A binder for this site on acyl-CoA-binding protein from Gammaproteobacteria has to cover exposed methionine, phenylalanine and valine side chains while accommodating the charged and polar groups around them. The candidate is an antibody Fv, numbered sequentially along each chain. All structures and binding outcomes here are computed, not measured.

Target: MTFSQFCRRAIMPFHTQTVKDYAMSDLQKAFEEALNYVKTAEGDFSPSNEMKLEMYALYKQASEGDVSGSRPGMMDFVGRAKYDAWSKLQGVSKDEAMQRYVDVIADLKKRYS

Starting design: VH: QVQLQESGPGLVKPSETLSLTCTVSGFSSSEDLDHWVRQAPGKGLEWLGVIASDGKTSYNTPFTSRLTISVDTSKNQFSLKLSSVTAADTAVYYCARSDDIPAEHWGQGTLVTVSS VL: EIVLTQSPDFQSVTPKEKVTITCRASQSTFLGVHWYQQKPDQSPKLLIKHSNQLASGIPSRFSGSGSGTDFTLTINSLEAEDAATYYCQQLSNYSITFGQGTKLEIK

Structure prediction before any mutation:
């Protein structure tokens, strides 16, 4: 599975049209550009497992805010890791999460370009 | 300091049930996961299954029909029963404990021989 | 089920050399792999967690790397006590598997 395929399945679920149909700030435009970069990335671009969890958590916080839903069961190892990473961002504003996501992707671009 | 110790019979006859207990001493939390792993002589590690403190289990697919893992949190014990054993089940059996990280705590292992 | 395939199965090594062991997963592992060392007649000992994090008390000559499906354990300057069998392990949704092992012996 390529990094782009991973992102479509694990990091970037389908976004609802509602977010895209309304006026966007410069930060939201940068966030969408970062999401698109990750979605279309190819080749040997391969972030660490810790970075994948951070990207997932920031995406969820930026998109949905504080963690919601039930924590996955103890045997769902991947689901738990994702939920716990997201829950550590509780209280981080959506805008702060967007900015941090943009910063992470900018750093990744610098390392792999 | 967490310590694990396997106990049970070292010899089991074919077609009978292999039964082991792991006793855990030291700190425990509701996030602990308790594992059984075995190793046939000269072979690699084989994960058998895992149990959470709430009794929920996950078993390695080949063992789902023969394996039962149970926990007694009041005694800090968990156990393994493997039914209908054959010589292929001869192995060193390890218990191990993990939480949000892989197993850091292992018992010393106990050899169980399946022989007539 | 994710199958982990290690390479090589066996390697005869010289002290002070750099040793590299690989672990390949049949599918991408989101949590990476963990590495264990097992010396003869001993229980497994955790070396590396989450592909690249040294476990407590493990010497810095051990390191891990990789992501996706391809992972590497490196011993930068082999010592005699590193003769052992090494296993990679993954944990994914309701599944835990080990690689078949890589045995290192001293020449």
């Amino acid at each position: 599975m390529t990094f782009s395929q991973f992102c479509r399945r694990a990091i970037m679920p389908f976004h609802t049209q509602t977010v895209k149909d309304y006026a966007m700030s410069d930060l939201q435009k940068a966030f969408e550009e970062a999401l698109n970069y990750v979605k279309t990335a190819e080749g040997d671009f391969s972030p660490s497992n810790e970075m994948k969890l951070e990207m997932y958590a920031l995406y969820k916080q930026a998109s949905e805010g504080d963690v919601s839903g039930s924590r996955p069961g103890m045997m769902d190892f991947v689901g738990r890791a994702k939920y716990d990473a997201w829950s550590k961002l509780q209280g981080v504003s959506k805008d702060e999460a967007m900015q941090r996501y943009v910063d992470v992707i900018a750093d990744l671009k610098k390392r792999y370009s | 300091q967490v310590q694990l110790q396997e106990s049970g019979p070292g010899l089991v006859k074919p077609s009978e049930t292999l039964s082991l207990t792991c006793t855990v001493s030291g700190f425990s939390s509701s996030e602990d996961l308790d594992h059984w792993v075995r190793q046939a002589p000269g072979k690699g590690l084989e994960w058998l299954g895992v149990i959470a403190s709430d009794g929920k289990t996950s078993y390695n697919t080949p063992f789902t029909s023969r394996l039962t893992i149970s926990v007694d949190t009041s005694k800090n014990q968990f156990s393994l029963k493997l039914s209908s054993v054959t010589a292929a089940d001869t192995a060193v059996y390890y218990c191990a404990r993990s939480d949000d990280i892989p197993a850091e705590h292992w018992g010393q292992g106990t050899l169980v021989t399946v022989s007539s | 089920e994710i199958v982990l395939t290690q390479s090589p199965d066996f390697q005869s090594v010289t002290p002070k050399e750099k040793v590299t062991i690989t672990c390949r997963a049949s599918q991408s592992t989101f949590l990476g792999v963990h590495w264990y060392q097992q010396k003869p007649d001993q229980s497994p000992k955790l070396l590396i967690k989450h592909s690249n994090q040294l476990a407590s008390g493990i010497p810095s000559r051990f390191s891990g790397s990789g992501s996706g499906t391809d992972f590497t354990l490196t011993i930068n300057s082999l010592e005699a006590e590193d003769a052992a069998t090494y296993y990679c392990q993954q944990l994914s949704n309701y599944s835990i598997t080990f690689g078949q092992g890589t045995k290192l012996e001293i020449k």

Antibody residues are marked VH or VL, and unmarked residues are the target's. Initially, both chains pack against Met75 and Phe77, the first VL loop reaches Asn49, and VH Glu31 forms salt bridges with Arg71 and Arg80.

The first variant is VL L31N/N52Y. VL Leu31 lies against Phe77 and Val78 and makes a backbone hydrogen bond to Asn49, while VL Asn52 grazes Glu50. The pair is predicted to weaken binding and is dropped. No reliable pose emerges, though a polar amide may be a poor cover for this greasy patch.

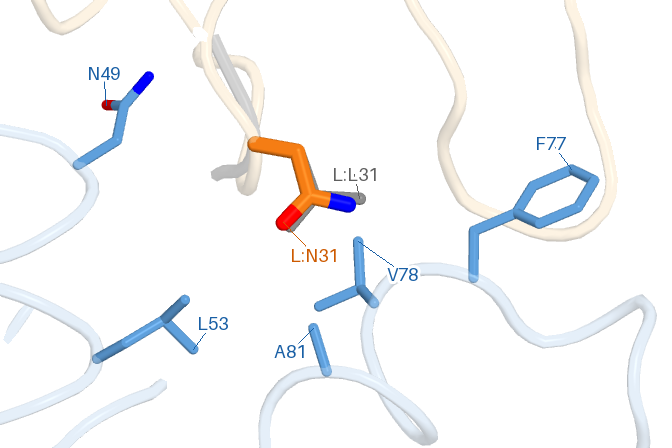
VL L31N is overlaid on the earlier pose, old side chain gray and new orange, with target residues including Asn49, Phe77 and Val78 in blue. Each close-up shows one of several predicted models, with close polar atoms joined by dashes; the description keeps to bonds found in a majority of the models.

Next, VH I101S joins VL F30L/I96L. VH Ile101 has no stable target contact, VL Ile96 meets Phe77, and VL Phe30 spreads over Phe6, Ala10, Lys52, Leu53, Val78 and Lys82. Predicted binding is improved, making this the running best. VH Ser101 and VL Leu96 both touch Phe77, and VL Leu30 retains Lys52, Leu53 and Lys82. VL Thr29 and VL Leu30 gain backbone hydrogen bonds to Asn49, while VL Ser51 and VL Gln53 lose their bonds to the target. The first VL loop may sit better, but no swap can be credited alone.

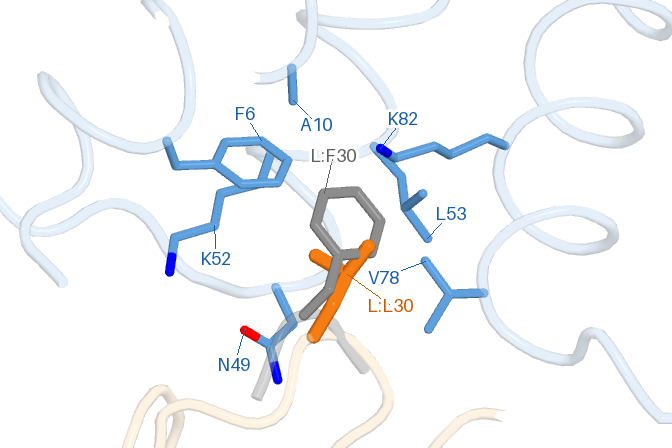
VL F30L is shown among target residues including Asn49, Lys52, Leu53 and Lys82.

VH L33T with VL S92H replaces a leucine resting on Met74 and Phe77 and a serine at the edge of Phe77. The variant comes out behind in the prediction. Its placement is uncertain, but shorter, more polar threonine could leave nonpolar surface uncovered, or histidine could crowd it.

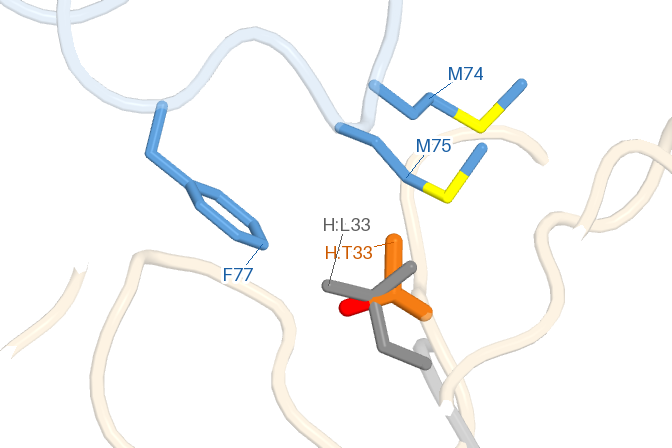
VH L33T appears beside Met74, Met75 and Phe77.

In VL T29V/L30F/N52S, the outgoing threonine and leucine make backbone bonds to Asn49, and the asparagine now hydrogen-bonds to Glu50. Predicted binding is essentially unchanged, so the running best stays. VL Phe30 adds Val78 and bonds to Lys52. The lost bonds to Asn49 and Glu50 may be offset by new ones from VL Leu31 and VL Gln53.

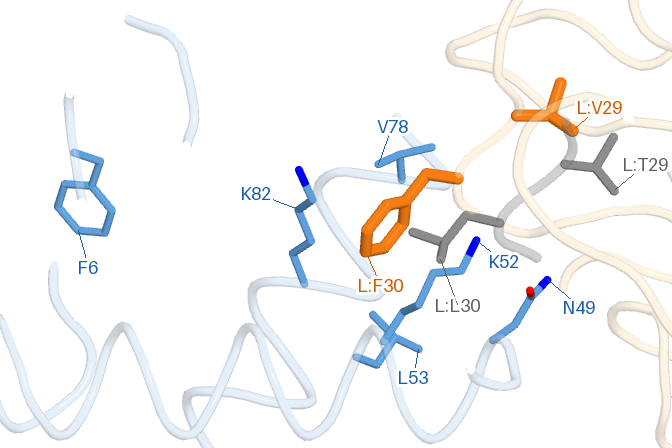
VL T29V/L30F is shown with nearby Asn49, Lys52, Leu53 and Val78.

VH S58A accompanies VL L31F/L91F. VH Ser58 brushes Met75, VL Leu31 covers Phe77 and Val78, and VL Leu91 currently has no persistent partner. Predicted binding is sharply reduced, and the complex cannot be placed reliably. The added rings may be too bulky for the space around Phe77.

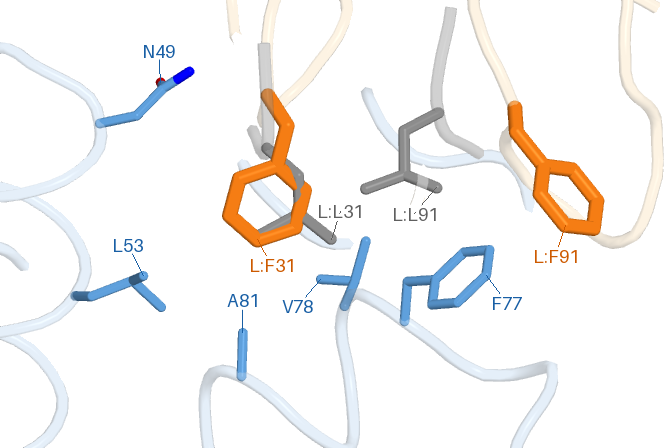
VL L31F/L91F is drawn near Phe77, Val78 and Ala81.

VL T29L alone changes a first-loop residue that bonds to Asn49 through the backbone. It is predicted to strengthen binding and is carried forward. That bond persists and VH Ser101 leaves Phe77, so the contacts do not explain the gain.

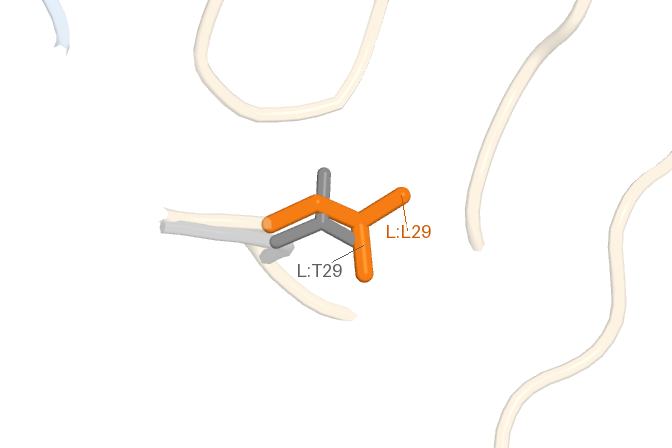
VL T29L is shown with no target residue close enough to draw.

VL L29V/V33T/L91T alters that same position, a valine without lasting target contact, and a third-loop leucine now against Phe77. Together the swaps are predicted to diminish binding. VL Val29 keeps the Asn49 bond, VL Thr91 still meets Phe77, and VH Ser101 returns to that ring, leaving no obvious cause.

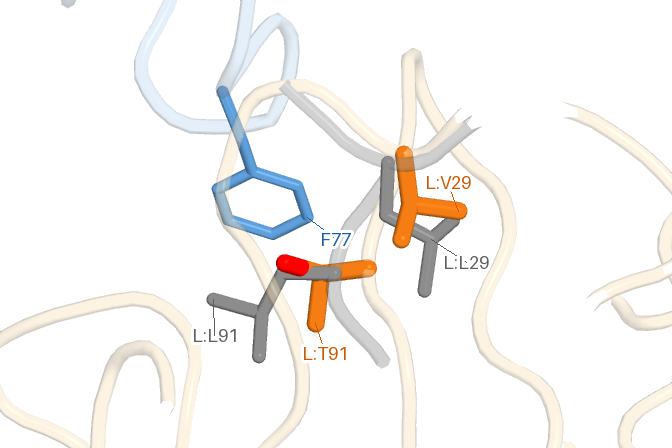
VL L29V/L91T is pictured with Phe77.

VL L91T/L96I replaces two third-loop leucines that lean on Phe77. Predicted binding is reduced. Both new residues still reach the ring, so their branching close to the backbone may simply fit less well in this version of the loop.

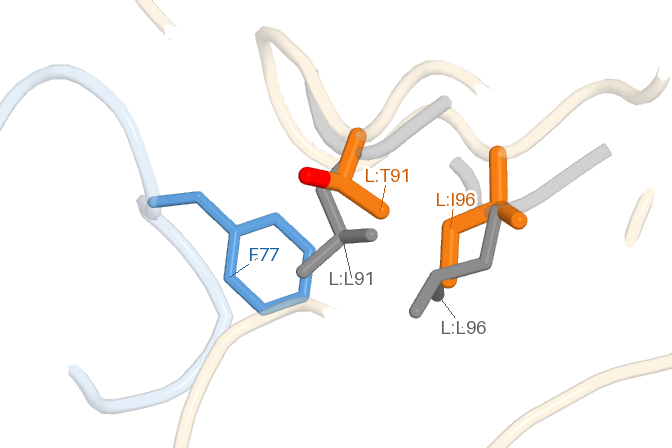
VL L91T/L96I is shown beside Phe77.

VH P102Y swaps a third-loop proline that makes no consistent contact with the target. The variant falls far behind in the prediction. Tyrosine finds no partner either. VL Leu29 loses Asn49 and VL Leu96 loses Phe77, although VH Ser101 gains Phe77 and VL Ser67 bonds to Ser46. This suggests an indirect shift in how the chains sit.

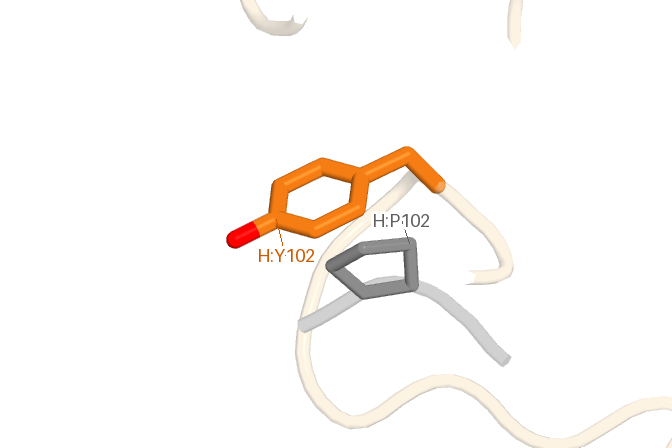
VH P102Y appears without any target residue in drawing range.

VL L29V/L91T revisits the leucines at Asn49 and Phe77, this time keeping VL Val33. It is predicted to weaken binding greatly. Without a trustworthy pose, contacts cannot explain why it fares worse than the version including VL V33T.

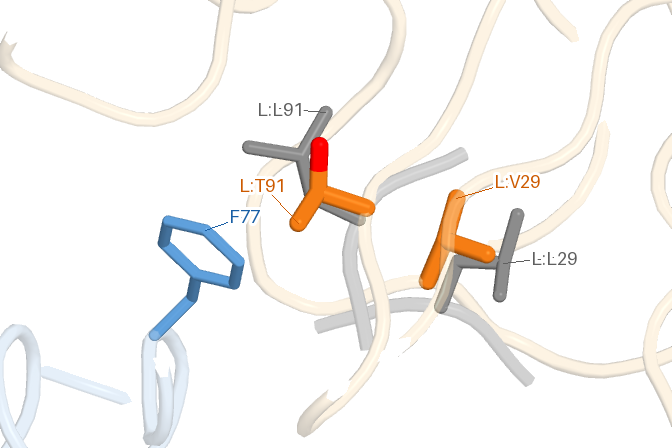
The VL L29V/L91T pair is drawn with Phe77.

VH E31L/D100S comes with VL S92R. VH Glu31 pairs with Arg71 and Arg80, VH Asp100 has no settled partner, and VL Ser92 skims Phe77. Predicted binding drops steeply, with no dependable pose. Removing two acids and adding a base plausibly works against the target's arginines, though the swaps cannot be separated.

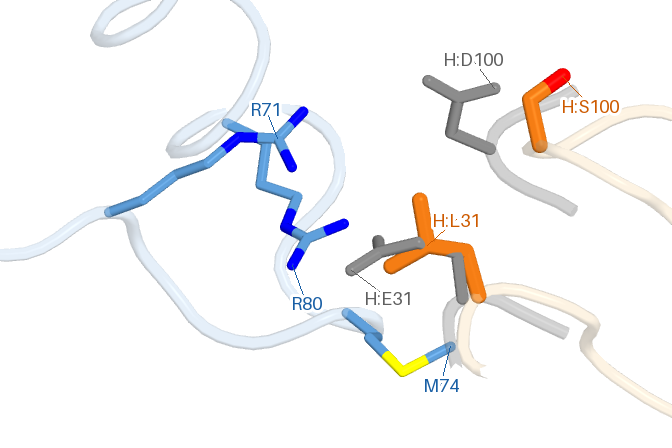
VH E31L/D100S is shown with Arg71, Met74 and Arg80.

VL V33T by itself replaces a first-loop valine that does not engage the target. Predicted binding is about the same, and the swap is not kept. The similarly sized threonine also stays out of the interface, which probably explains the tolerance.

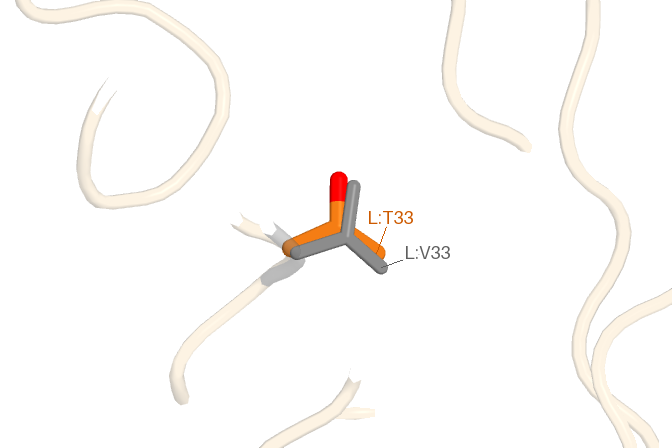
VL V33T is pictured with no target residue near enough to include.

VL L29V/S95P changes the leucine bonded to Asn49 and a third-loop serine just touching Phe77. The variant comes out ahead in the prediction and becomes the running best. VL Val29 keeps the backbone bond, while VL Pro95 has no regular contact. VH Asp100 gains a salt bridge to Arg71, VH Leu33 and VH Ala52 take over Met75 from VH Val50, and VL Leu96 leaves Phe77. Proline may restrain its loop usefully, but it is not tested alone.

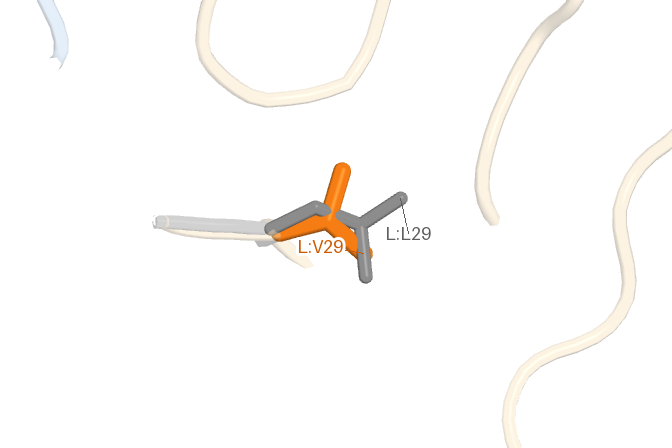
VL L29V is shown without target residues, none being close enough.

VH P102Y and VL L91T now come together, replacing a proline with no firm target contact and a leucine on Phe77. They are predicted to boost binding, and both are kept. VH Tyr102 still lacks a partner. VL Thr91 holds Phe77, joined by VH Ser101, VL Tyr94 and VL Leu96, while VH Asp100 loses salt bridges to Arg71 and Arg80. Fuller enclosure of the ring may outweigh that loss. Both swaps appear in earlier losing variants, so their value seems to depend on each other or on the surrounding sequence.

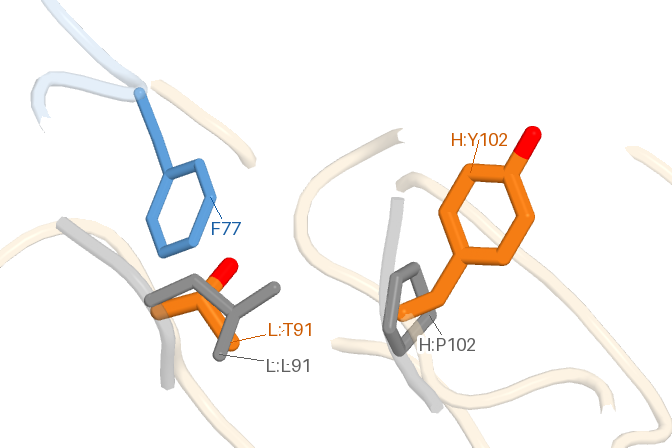
VH P102Y and VL L91T are displayed with Phe77.

VL L30G/T91Y/S92M replaces the leucine against Phe6, Lys52 and Leu53, the threonine on Phe77, and a serine lightly touching Val78. Predicted binding is greatly reduced. VL Tyr91 and VL Met92 do pack against Phe77 and Val78, respectively, but VL Gly30 scarcely reaches the target, VL Val29 loses Asn49, and VL Leu31 loses Phe77. Glycine may loosen the first loop, and the larger residues may displace it.

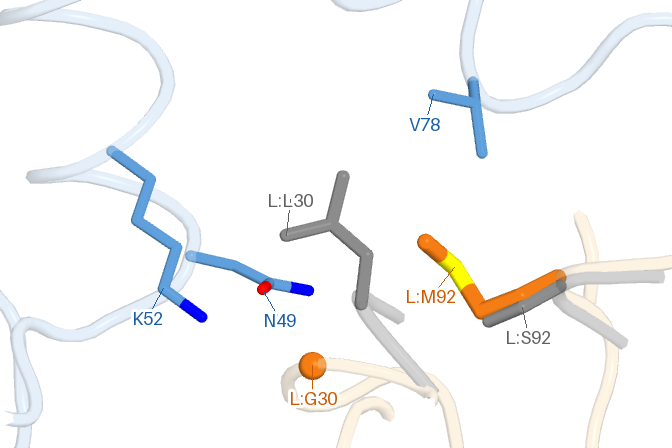
VL L30G/S92M is shown near Asn49, Lys52 and Val78, with the old binder overlaid on the new pose.

The overall best carries VH I101S/P102Y and VL T29V/F30L/L91T/S95P/I96L, and is predicted to bind far better than the start, with a confidently modelled interface.

Final design: VH: QVQLQESGPGLVKPSETLSLTCTVSGFSSSEDLDHWVRQAPGKGLEWLGVIASDGKTSYNTPFTSRLTISVDTSKNQFSLKLSSVTAADTAVYYCARSDDSYAEHWGQGTLVTVSS VL: EIVLTQSPDFQSVTPKEKVTITCRASQSVLLGVHWYQQKPDQSPKLLIKHSNQLASGIPSRFSGSGSGTDFTLTINSLEAEDAATYYCQQTSNYPLTFGQGTKLEIK

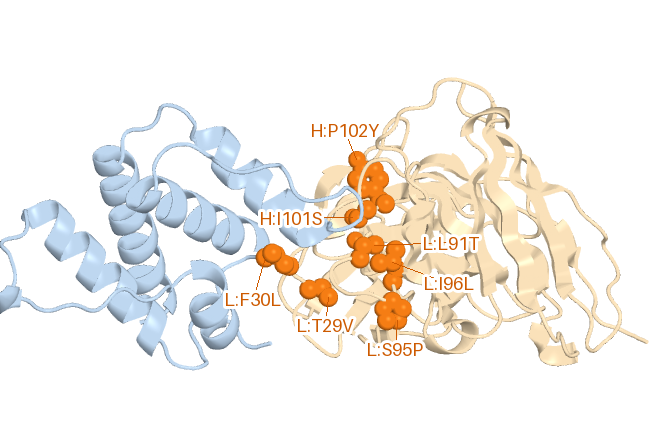
The final complex has the target in pale blue, the binder in pale orange, and side chains changed from the start as orange spheres.

The predictions favor a binder that surrounds Phe77 and its nonpolar neighbors, using leucines at VH 33, VL 31 and VL 96, tyrosine at VL 94, and small side chains at VH 101 and, in the final setting, VL 91. They also favor an acid at VH 31 facing Arg71 and Arg80, a substantial hydrophobic residue at VL 30 against Lys52 and Leu53, and a first VL loop whose backbone can bond to Asn49.

Judging from combined swaps, the things to avoid are polar replacements for the leucines at VH 33 and VL 31, aromatic bulk at VL 31 or VL 91, glycine at VL 30, and loss of negative charge near the arginines. VL Thr91 and VH Tyr102 are favored only together, alongside VL Val29 and VL Pro95, so these are best treated as a set.